The target is a c-type cytochrome from an unclassified Neptuniibacter.

Target sequence: MKLKMKLPLLVLPLLLGEAVYADSQATYQQKCMACHDNGVAGAPKMTDRGAWTARLAERGIEGLYTSALKGRKAMPPKGACFDCSDEQIKRVVDFMVKGN

Starting antibody Fv, with heavy (HC) and light (LC) chains each numbered sequentially: VH: DVQLQESGPSLVKPSQTLSLTCSVTGDSLTDGVWSWIRKFPGNRLEYMGYVLLPGIRYYNPSLKSRISITRDTSKNQYYLDLNSVTTEDTATYYCANEDLDYWGQGTLVTVSA VL: DIVLTQSPATLSVTPGNSVSLSCRASQSVEKDLHWYQQKSHESPRLLIKFISELESGIPSRFSGSGSGTDFTLSINSVETEDFGMYFCQQDNYSPATFGGGTKLEIK

Co-folded model of the target and the binder:
């Protein structure tokens, strides 16, 4: 059947992208939201896009990854997600920076 | 006017648990970061950790699994437990707020047989 | 852990003279470098936050400067009440760490 020969390849990238986004959203909700929704202990709020833009301009995306992985001020390493991989944490940071 | 006051034993035997209380007046523990710091003989300061929210704590890896910091918002107190102490845990212990601009008076804890 | 190296370990000064205390970080701590004074039998007292921001109630003879890895606390015209220990502290990386201290003493 010629109609289905290339469809699985095109669908695969879309499914991976949606799974990664949903995984990051779920991780944010489970591990990060307690501080980042309401700005607890000086955490930049998800809704405060100016705070994220300013941090990105000052420290770059690599600086934000480092802060999340190693901890900074009142933010514990990996946001206290001890079972999160470095890659999961980086994806959540990307989600939060983009999260507009 | 925020005030912090440490309380607890001044002498603890090796292998026991060191337990201290920090009483806070003039501010609520809710949504704040509350720290423990210690100063060894010889003037070395060590940041021990903090408690922030239920389930959100930070402990200095140098203390490994020996440390626990908890809080009781109804009493406006937070606590330090340090397990399996040795003479090297002899220090003056301070509680402090998030910005480390308000400190308790400090309490000397001696670990000795 | 970020190591903060303070020098000199002891600084002897005659009141009225000016001094500078050095703090060097093992890697950049950005602006998250703070200074404390501790006199005998007292708790640490915050002097300067974020490199150069003077805490309320601290005399203007104290000032801070530096960036990244190299920081300086300056005391213009030292007074007798200034003698004691001085510590730098960073909280850019967990755990927060303190320098080994500089003892400022009369001489």
């Amino acid at each position: 059947m010629k109609l289905k020969m290339k469809l699985p390849l095109l669908v695969l990238p879309l499914l991976l992208g949606e799974a990664v986004y949903a995984d990051s959203q779920a991780t944010y909700q489970q591990k990060c939201m307690a501080c980042h929704d309401n700005g607890v202990a000086g955490a930049p709020k998800m809704t405060d896009r100016g705070a994220w833009t300013a941090r990105l301009a000052e420290r770059g995306i690599e600086g934000l990854y480092t802060s999340a992985l190693k901890g900074r001020k009142a933010m514990p390493p990996k946001g206290a997600c001890f079972d999160c991989s470095d890659e999961q944490i980086k994806r959540v940071v990307d989600f939060m920076v983009k999260g507009n | 006017d925020v005030q912090l006051q440490e309380s607890g034993p001044s002498l603890v035997k090796p292998s026991q648990t060191l337990s201290l209380t920090c009483s806070v007046t003039g501010d609520s523990l809710t949504d704040g970061v509350w720290s423990w710091i210690r100063k060894f003989p010889g003037n070395r300061l060590e940041y021990m950790g903090y408690v922030l929210l239920p389930g959100i704590r930070y402990y200095n890896p140098s203390l490994k699994s020996r440390i626990s910091i908890t809080r009781d918002t109804s009493k406006n107190q937070y606590y330090l437990d340090l397990n399996s102490v040795t003479t090297e845990d002899t220090a003056t212990y301070y509680c402090a707020n998030e910005d480390l601009d308000y400190w308790g008076q400090g309490t000397l804890v001696t670990v000795s047989a | 852990d970020i190591v903060l190296t303070q020098s000199p370990a002891t600084l002897s000064v005659t009141p009225g003279n000016s001094v500078s205390l050095s703090c060097r970080a093992s890697q950049s701590v950005e602006k998250d470098l703070h200074w404390y004074q501790q006199k005998s039998h007292e708790s640490p007292r915050l002097l300067i936050k974020f490199i150069s921001e003077l805490e309320s109630g601290i005399p203007s003879r104290f000032s801070g400067s530096g960036s990244g890895t190299d920081f300086t606390l300056s005391i213009n015209s030292v007074e007798t009440e200034d003698f004691g220990m001085y510590f730098c502290q960073q909280d850019n990386y967990s755990p927060a760490t303190f320098g080994g201290g500089t003892k400022l003493e009369i001489k």

All structures and binding effects described here are computed predictions that await experimental testing.

The first mutant changes HC tyrosine 58 to methionine and LC serine 94 to tryptophan, and the modelled interaction gets weaker. In the starting design, which serves as the template, HC Tyr58 rests on target Pro77, while LC Ser94 lies against target Gly71 in a backbone-to-backbone hydrogen bond. The mutant cannot be placed reliably, and neither change can be singled out.

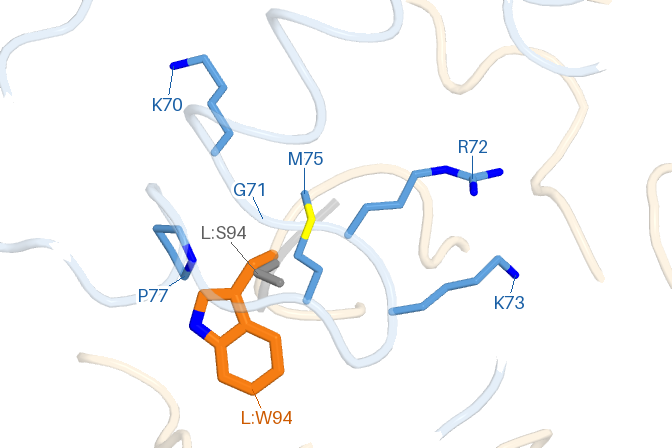
LC serine 94 to tryptophan near target Gly71 and Pro77, with the old side chain gray, the new one orange and target residues blue. Dashes in these pictures mark polar contacts in a single prediction; only those that persist from model to model count as bonds in the text.

Changing HC tyrosine 50 to valine and HC tyrosine 58 to serine leaves predicted binding about the same. Tyr50 touches target Ala74 and hydrogen-bonds to its backbone, whereas valine makes no lasting contact. Ser58 meets target Pro76 instead of Pro77. New contacts, from HC Val33 to target Ala41 and LC Tyr93 to target Lys70, may offset the losses. The template stays.

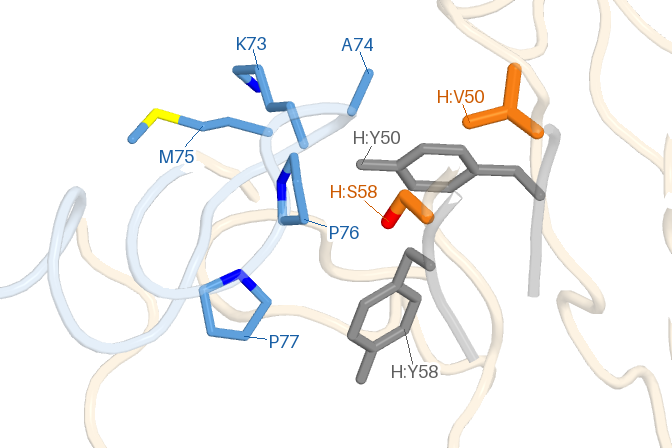
HC tyrosine 50 to valine and tyrosine 58 to serine, with target Lys73 through Pro77.

HC aspartate 31 to tyrosine, paired with LC aspartate 32 to glutamate, is level with the template by the score. Either residue at HC 31 only grazes target Val40 and Ala41. The longer LC Glu32 keeps the salt bridges to target Arg72 and Lys73, though LC Asp91 loses its own to Lys73. The acids appear simply to redistribute the pairing, and neither change is kept.

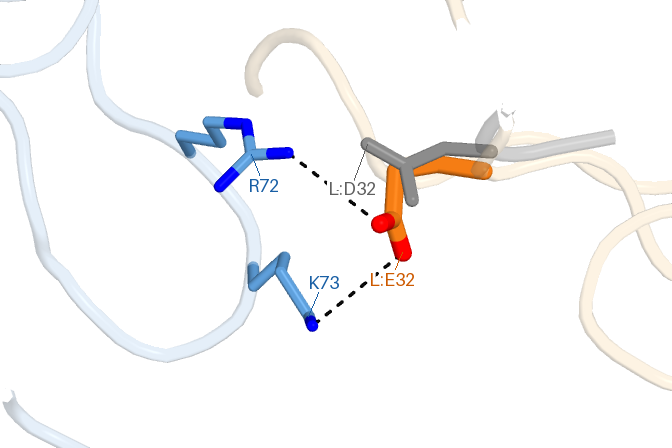
LC aspartate 32 to glutamate, with target Arg72 and Lys73.

Together, HC leucine 52 to valine and LC serine 94 to glutamine are predicted to diminish binding. Leu52 covers target Val40 and Ala41, which a shorter valine might not reach, and glutamine adds bulk beside target Gly71. No dependable complex emerges to test either idea, so the template stands.

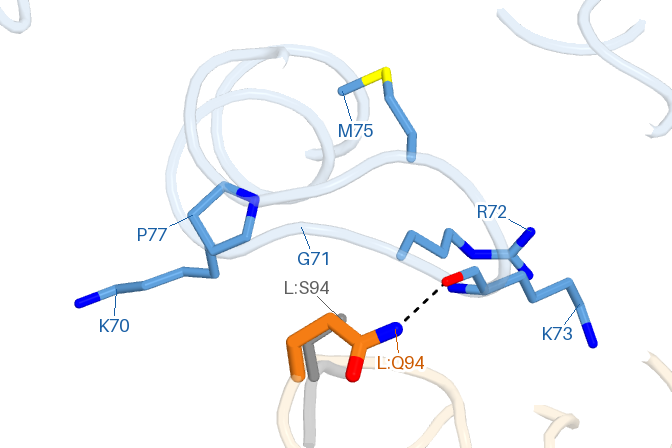
LC serine 94 to glutamine, with target Lys70 through Lys73, Met75 and Pro77.

With HC arginine 57 to alanine and LC serine 94 to tryptophan, the mutant is inferior by the score and is dropped. Its position on the target is uncertain. Arg57 only skims target Pro76 in the template, so suspicion falls more on the loss of Ser94, although the pair cannot settle this.

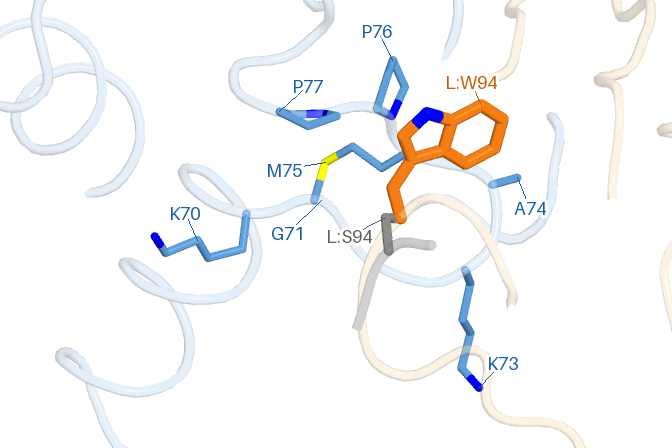
LC serine 94 to tryptophan, with target Lys70, Gly71 and Lys73 through Pro77.

When HC valine 33 changes to alanine, the modelled interaction gets stronger. Both residues make only slight contact with target Ala41 and Ala74, but HC Glu98 now settles against Ala74. Trimming the branched side chain may let neighboring residues approach this small nonpolar surface. This mutant becomes the template.

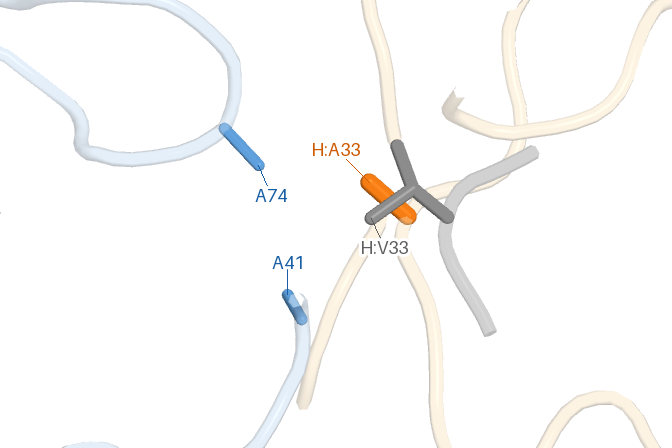
HC valine 33 to alanine, with target Ala41 and Ala74.

LC asparagine 92 to aspartate has little effect on predicted binding. A hydrogen bond to target Arg72 gives way to salt bridges with target Arg59 and Arg72. LC Asp32 also picks up Arg59, while LC Glu30 lets go of it. With acids already surrounding these arginines, another seems merely to reshuffle partners. Asn92 is retained.

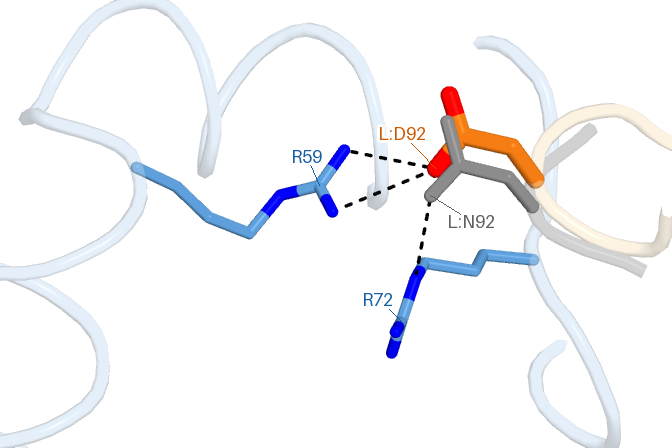
LC asparagine 92 to aspartate, with target Arg59 and Arg72.

On its own, LC serine 94 to tryptophan is predicted to diminish binding sharply, and no reliable bound arrangement is found. Serine's hydrogen bond to target Gly71 uses the backbone, which tryptophan also has, so the likelier difficulty is fitting a large ring where the two chains come so close. Ser94 stays.

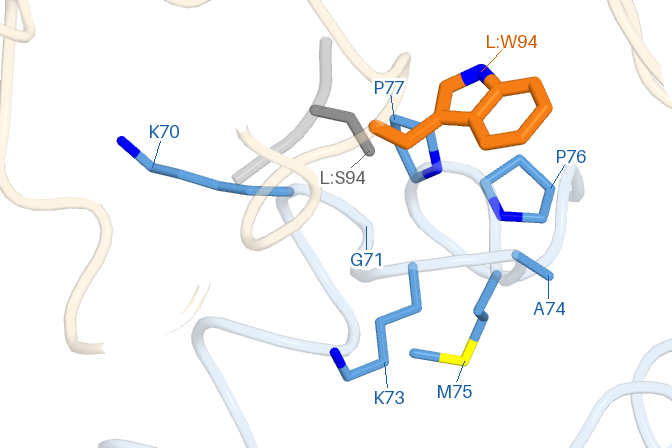
LC serine 94 to tryptophan, with target Gly71 and nearby residues including Met75 and Pro77.

Next door, LC tyrosine 93 to tryptophan is far inferior by the score. Tyr93 leans on Thr66 in a target helix, and the mutant has no trustworthy placement. The wider indole may fit that surface poorly, but no contacts are available to show it. The template is unchanged.

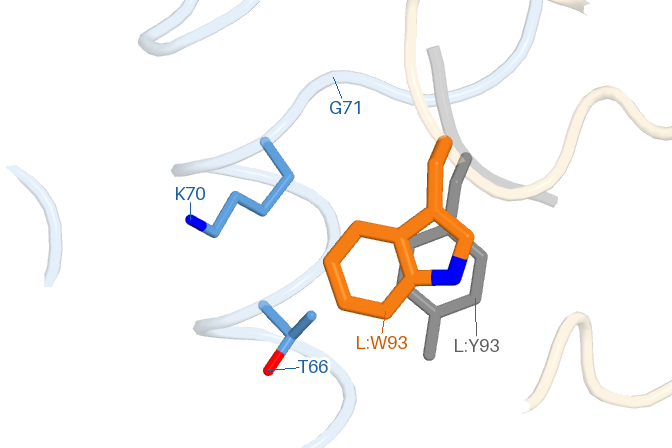
LC tyrosine 93 to tryptophan, with target Thr66, Lys70 and Gly71.

Combining LC serine 94 to tryptophan with LC alanine 96 to isoleucine makes the modelled interaction much weaker. Ala96 has no persistent contact with the target, and enlarging it does not rescue the replacement of Ser94 beside target Gly71. The complex is again unresolved, and both changes are discarded.

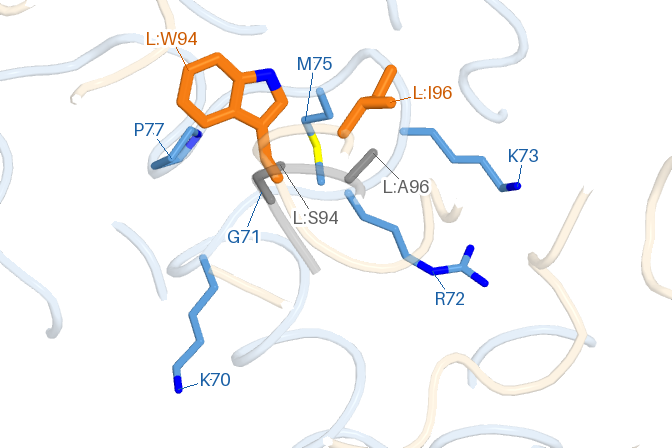
LC serine 94 to tryptophan and alanine 96 to isoleucine, with target Lys70 through Lys73, Met75 and Pro77.

HC glutamate 98 to asparagine, together with LC serine 94 to tryptophan, is inferior by the score. Here Trp94 does find a place, forming backbone hydrogen bonds to target Lys70 and Gly71 and lying against Met75, Pro76 and Pro77. However, HC Tyr58 shifts from Pro77 to target Pro76 and Ala80, and HC Leu53 leaves target Ala34. Asn98 only brushes target Ala74, where Glu98 touches both it and Ala41. The ring seems to gain its contacts by displacing others, and the template stays.

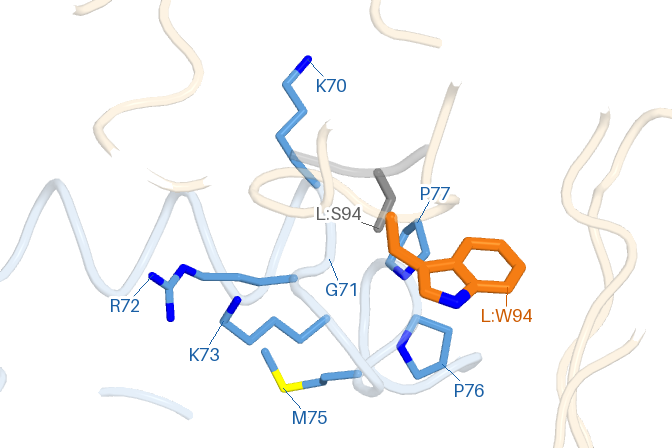
LC serine 94 to tryptophan, with target Lys70 through Lys73 and Met75 through Pro77.

LC glutamate 30 to tyrosine is predicted to boost binding greatly. The glutamate forms a salt bridge with target Arg59, but in the starting design it also sits near the like charge of target Glu58. Tyrosine lies against both residues, while LC Asp32 takes over the salt bridge and LC Asn92 hydrogen-bonds to Arg59. A neutral ring plausibly covers this mixed-charge helix without repulsion, leaving the arginine well paired. The mutant is the new template.

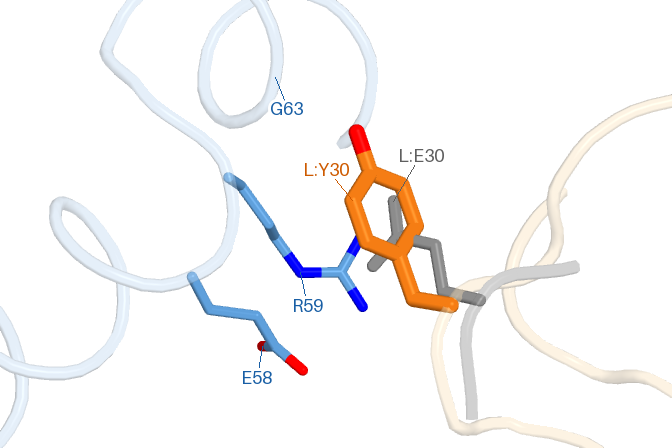
LC glutamate 30 to tyrosine, with target Glu58, Arg59 and Gly63.

The modelled interaction gets stronger with HC leucine 52 to isoleucine and HC glutamate 98 to asparagine. Leu52 by now only grazes the target, whereas Ile52 sits firmly on target Ala41 and Ala74. Asn98 withdraws from the close contact that Glu98 makes with those alanines, and HC Asp31 gains a backbone hydrogen bond to Ala41. A hydrocarbon probably suits this patch better than a carboxylate, though the credit cannot be divided. Both changes enter the template.

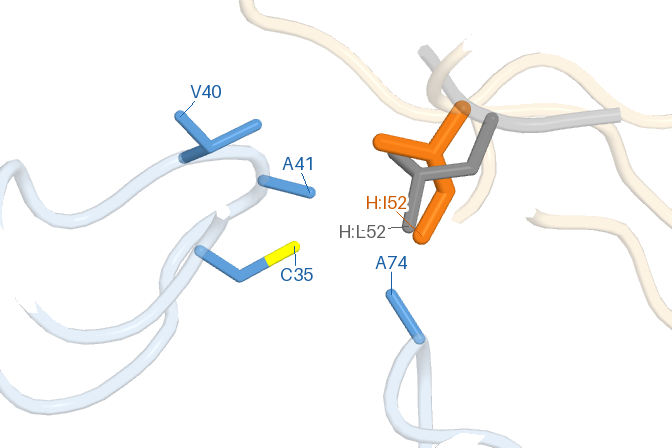
HC leucine 52 to isoleucine, with target Cys35, Val40, Ala41 and Ala74.

HC tyrosine 50 to leucine makes no appreciable difference by the score. Leucine still touches target Ala74 but gives up the hydrogen bond to its backbone and the contact with target Pro76. HC Tyr58 now reaches Pro76, and LC Ser94 reaches target Pro77. As with the earlier valine, neighbors seem to compensate. Tyr50 remains.

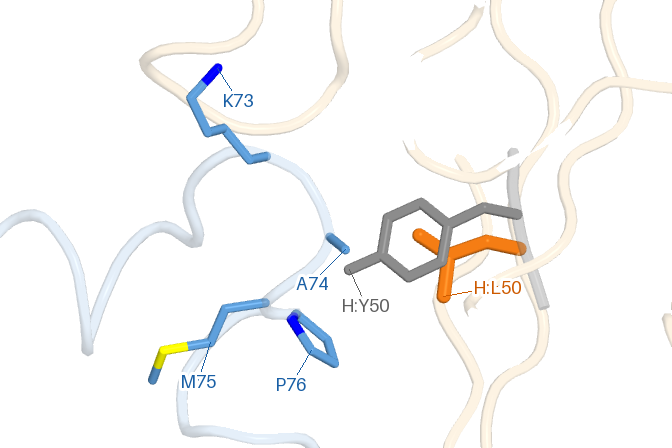
HC tyrosine 50 to leucine, with target Lys73 through Pro76.

Changing LC tyrosine 30 to isoleucine and LC aspartate 32 to phenylalanine is predicted to diminish binding severely, and the mutant cannot be positioned with confidence. It removes both the ring on target Arg59 and the acid that bridges target Arg59, Arg72 and Lys73. Leaving this basic cluster short of a countercharge is a likely cost, but the changes are not tested separately. Neither is kept.

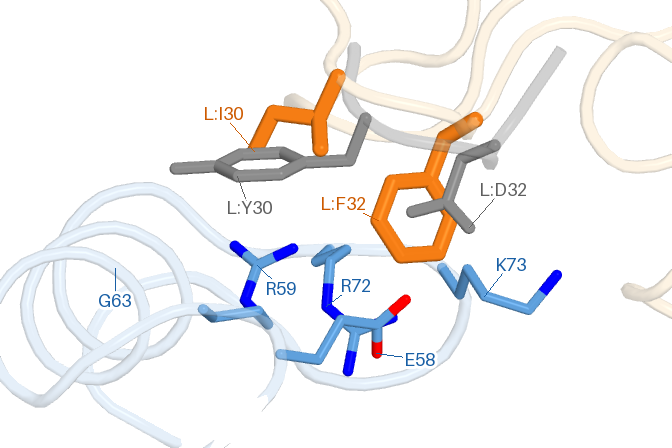
LC tyrosine 30 to isoleucine and aspartate 32 to phenylalanine, with target Glu58, Arg59, Gly63, Arg72 and Lys73.

With HC aspartate 31 to tryptophan and HC alanine 33 to methionine, the modelled interaction gets weaker. Trp31 touches target Val40 but lacks the backbone hydrogen bond that Asp31 makes to target Ala41. Met33 presses on target Ala74, which Ala33 only skims. Despite further contacts, from HC Leu53 to Val40 and LC Asn92 to target Arg72, the added bulk may hinder the close approach to Ala41. The template stands.

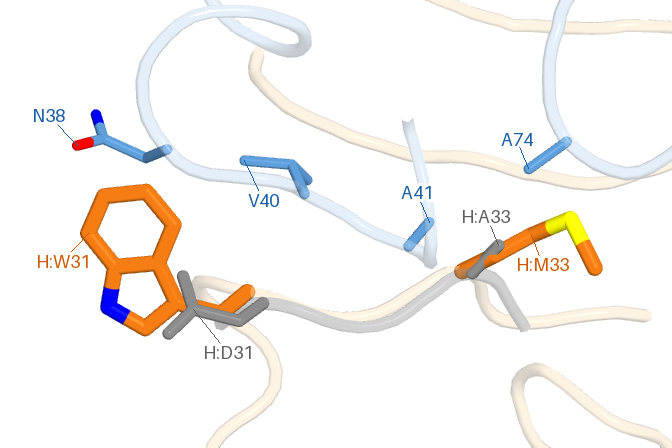
HC aspartate 31 to tryptophan and alanine 33 to methionine, with target Asn38, Val40, Ala41 and Ala74.

The best design carries HC valine 33 to alanine, HC leucine 52 to isoleucine, HC glutamate 98 to asparagine and LC glutamate 30 to tyrosine. It is far superior to the start by the score, and its interface is predicted with moderate confidence.

Final sequence: VH: DVQLQESGPSLVKPSQTLSLTCSVTGDSLTDGAWSWIRKFPGNRLEYMGYVILPGIRYYNPSLKSRISITRDTSKNQYYLDLNSVTTEDTATYYCANNDLDYWGQGTLVTVSA VL: DIVLTQSPATLSVTPGNSVSLSCRASQSVYKDLHWYQQKSHESPRLLIKFISELESGIPSRFSGSGSGTDFTLSINSVETEDFGMYFCQQDNYSPATFGGGTKLEIK

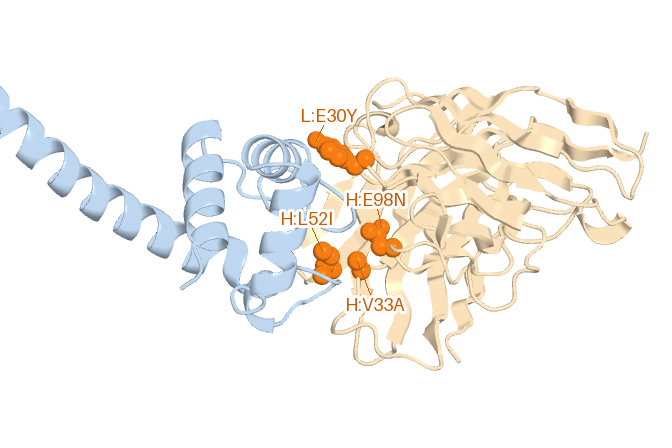
The final complex, with the target pale blue, the binder pale orange and side chains that differ from the start as orange spheres.

The predictions favor a binder that meets the target's Arg59, Arg72 and Lys73 with acids at LC 32 and 91, and covers Arg59 with a neutral aromatic ring at LC 30. A further acid at LC 92 brings no predicted gain. They also favor tyrosine at LC 93, against target Thr66 and Lys70, and a small serine at LC 94, whose backbone pairs with target Gly71.

On the nonpolar patch at target Ala41 and Ala74, the preferred combination is isoleucine at HC 52, a small alanine at HC 33 and neutral asparagine at HC 98, with the HC 31 backbone bonded to Ala41. The tyrosines at HC 50 and 58, along target Ala74 to Pro77, appear more replaceable. The predictions argue against tryptophan at LC 93 or 94, against enlarging HC 31 and 33 together, and against trading both the LC 30 ring and the LC 32 acid for hydrocarbon side chains.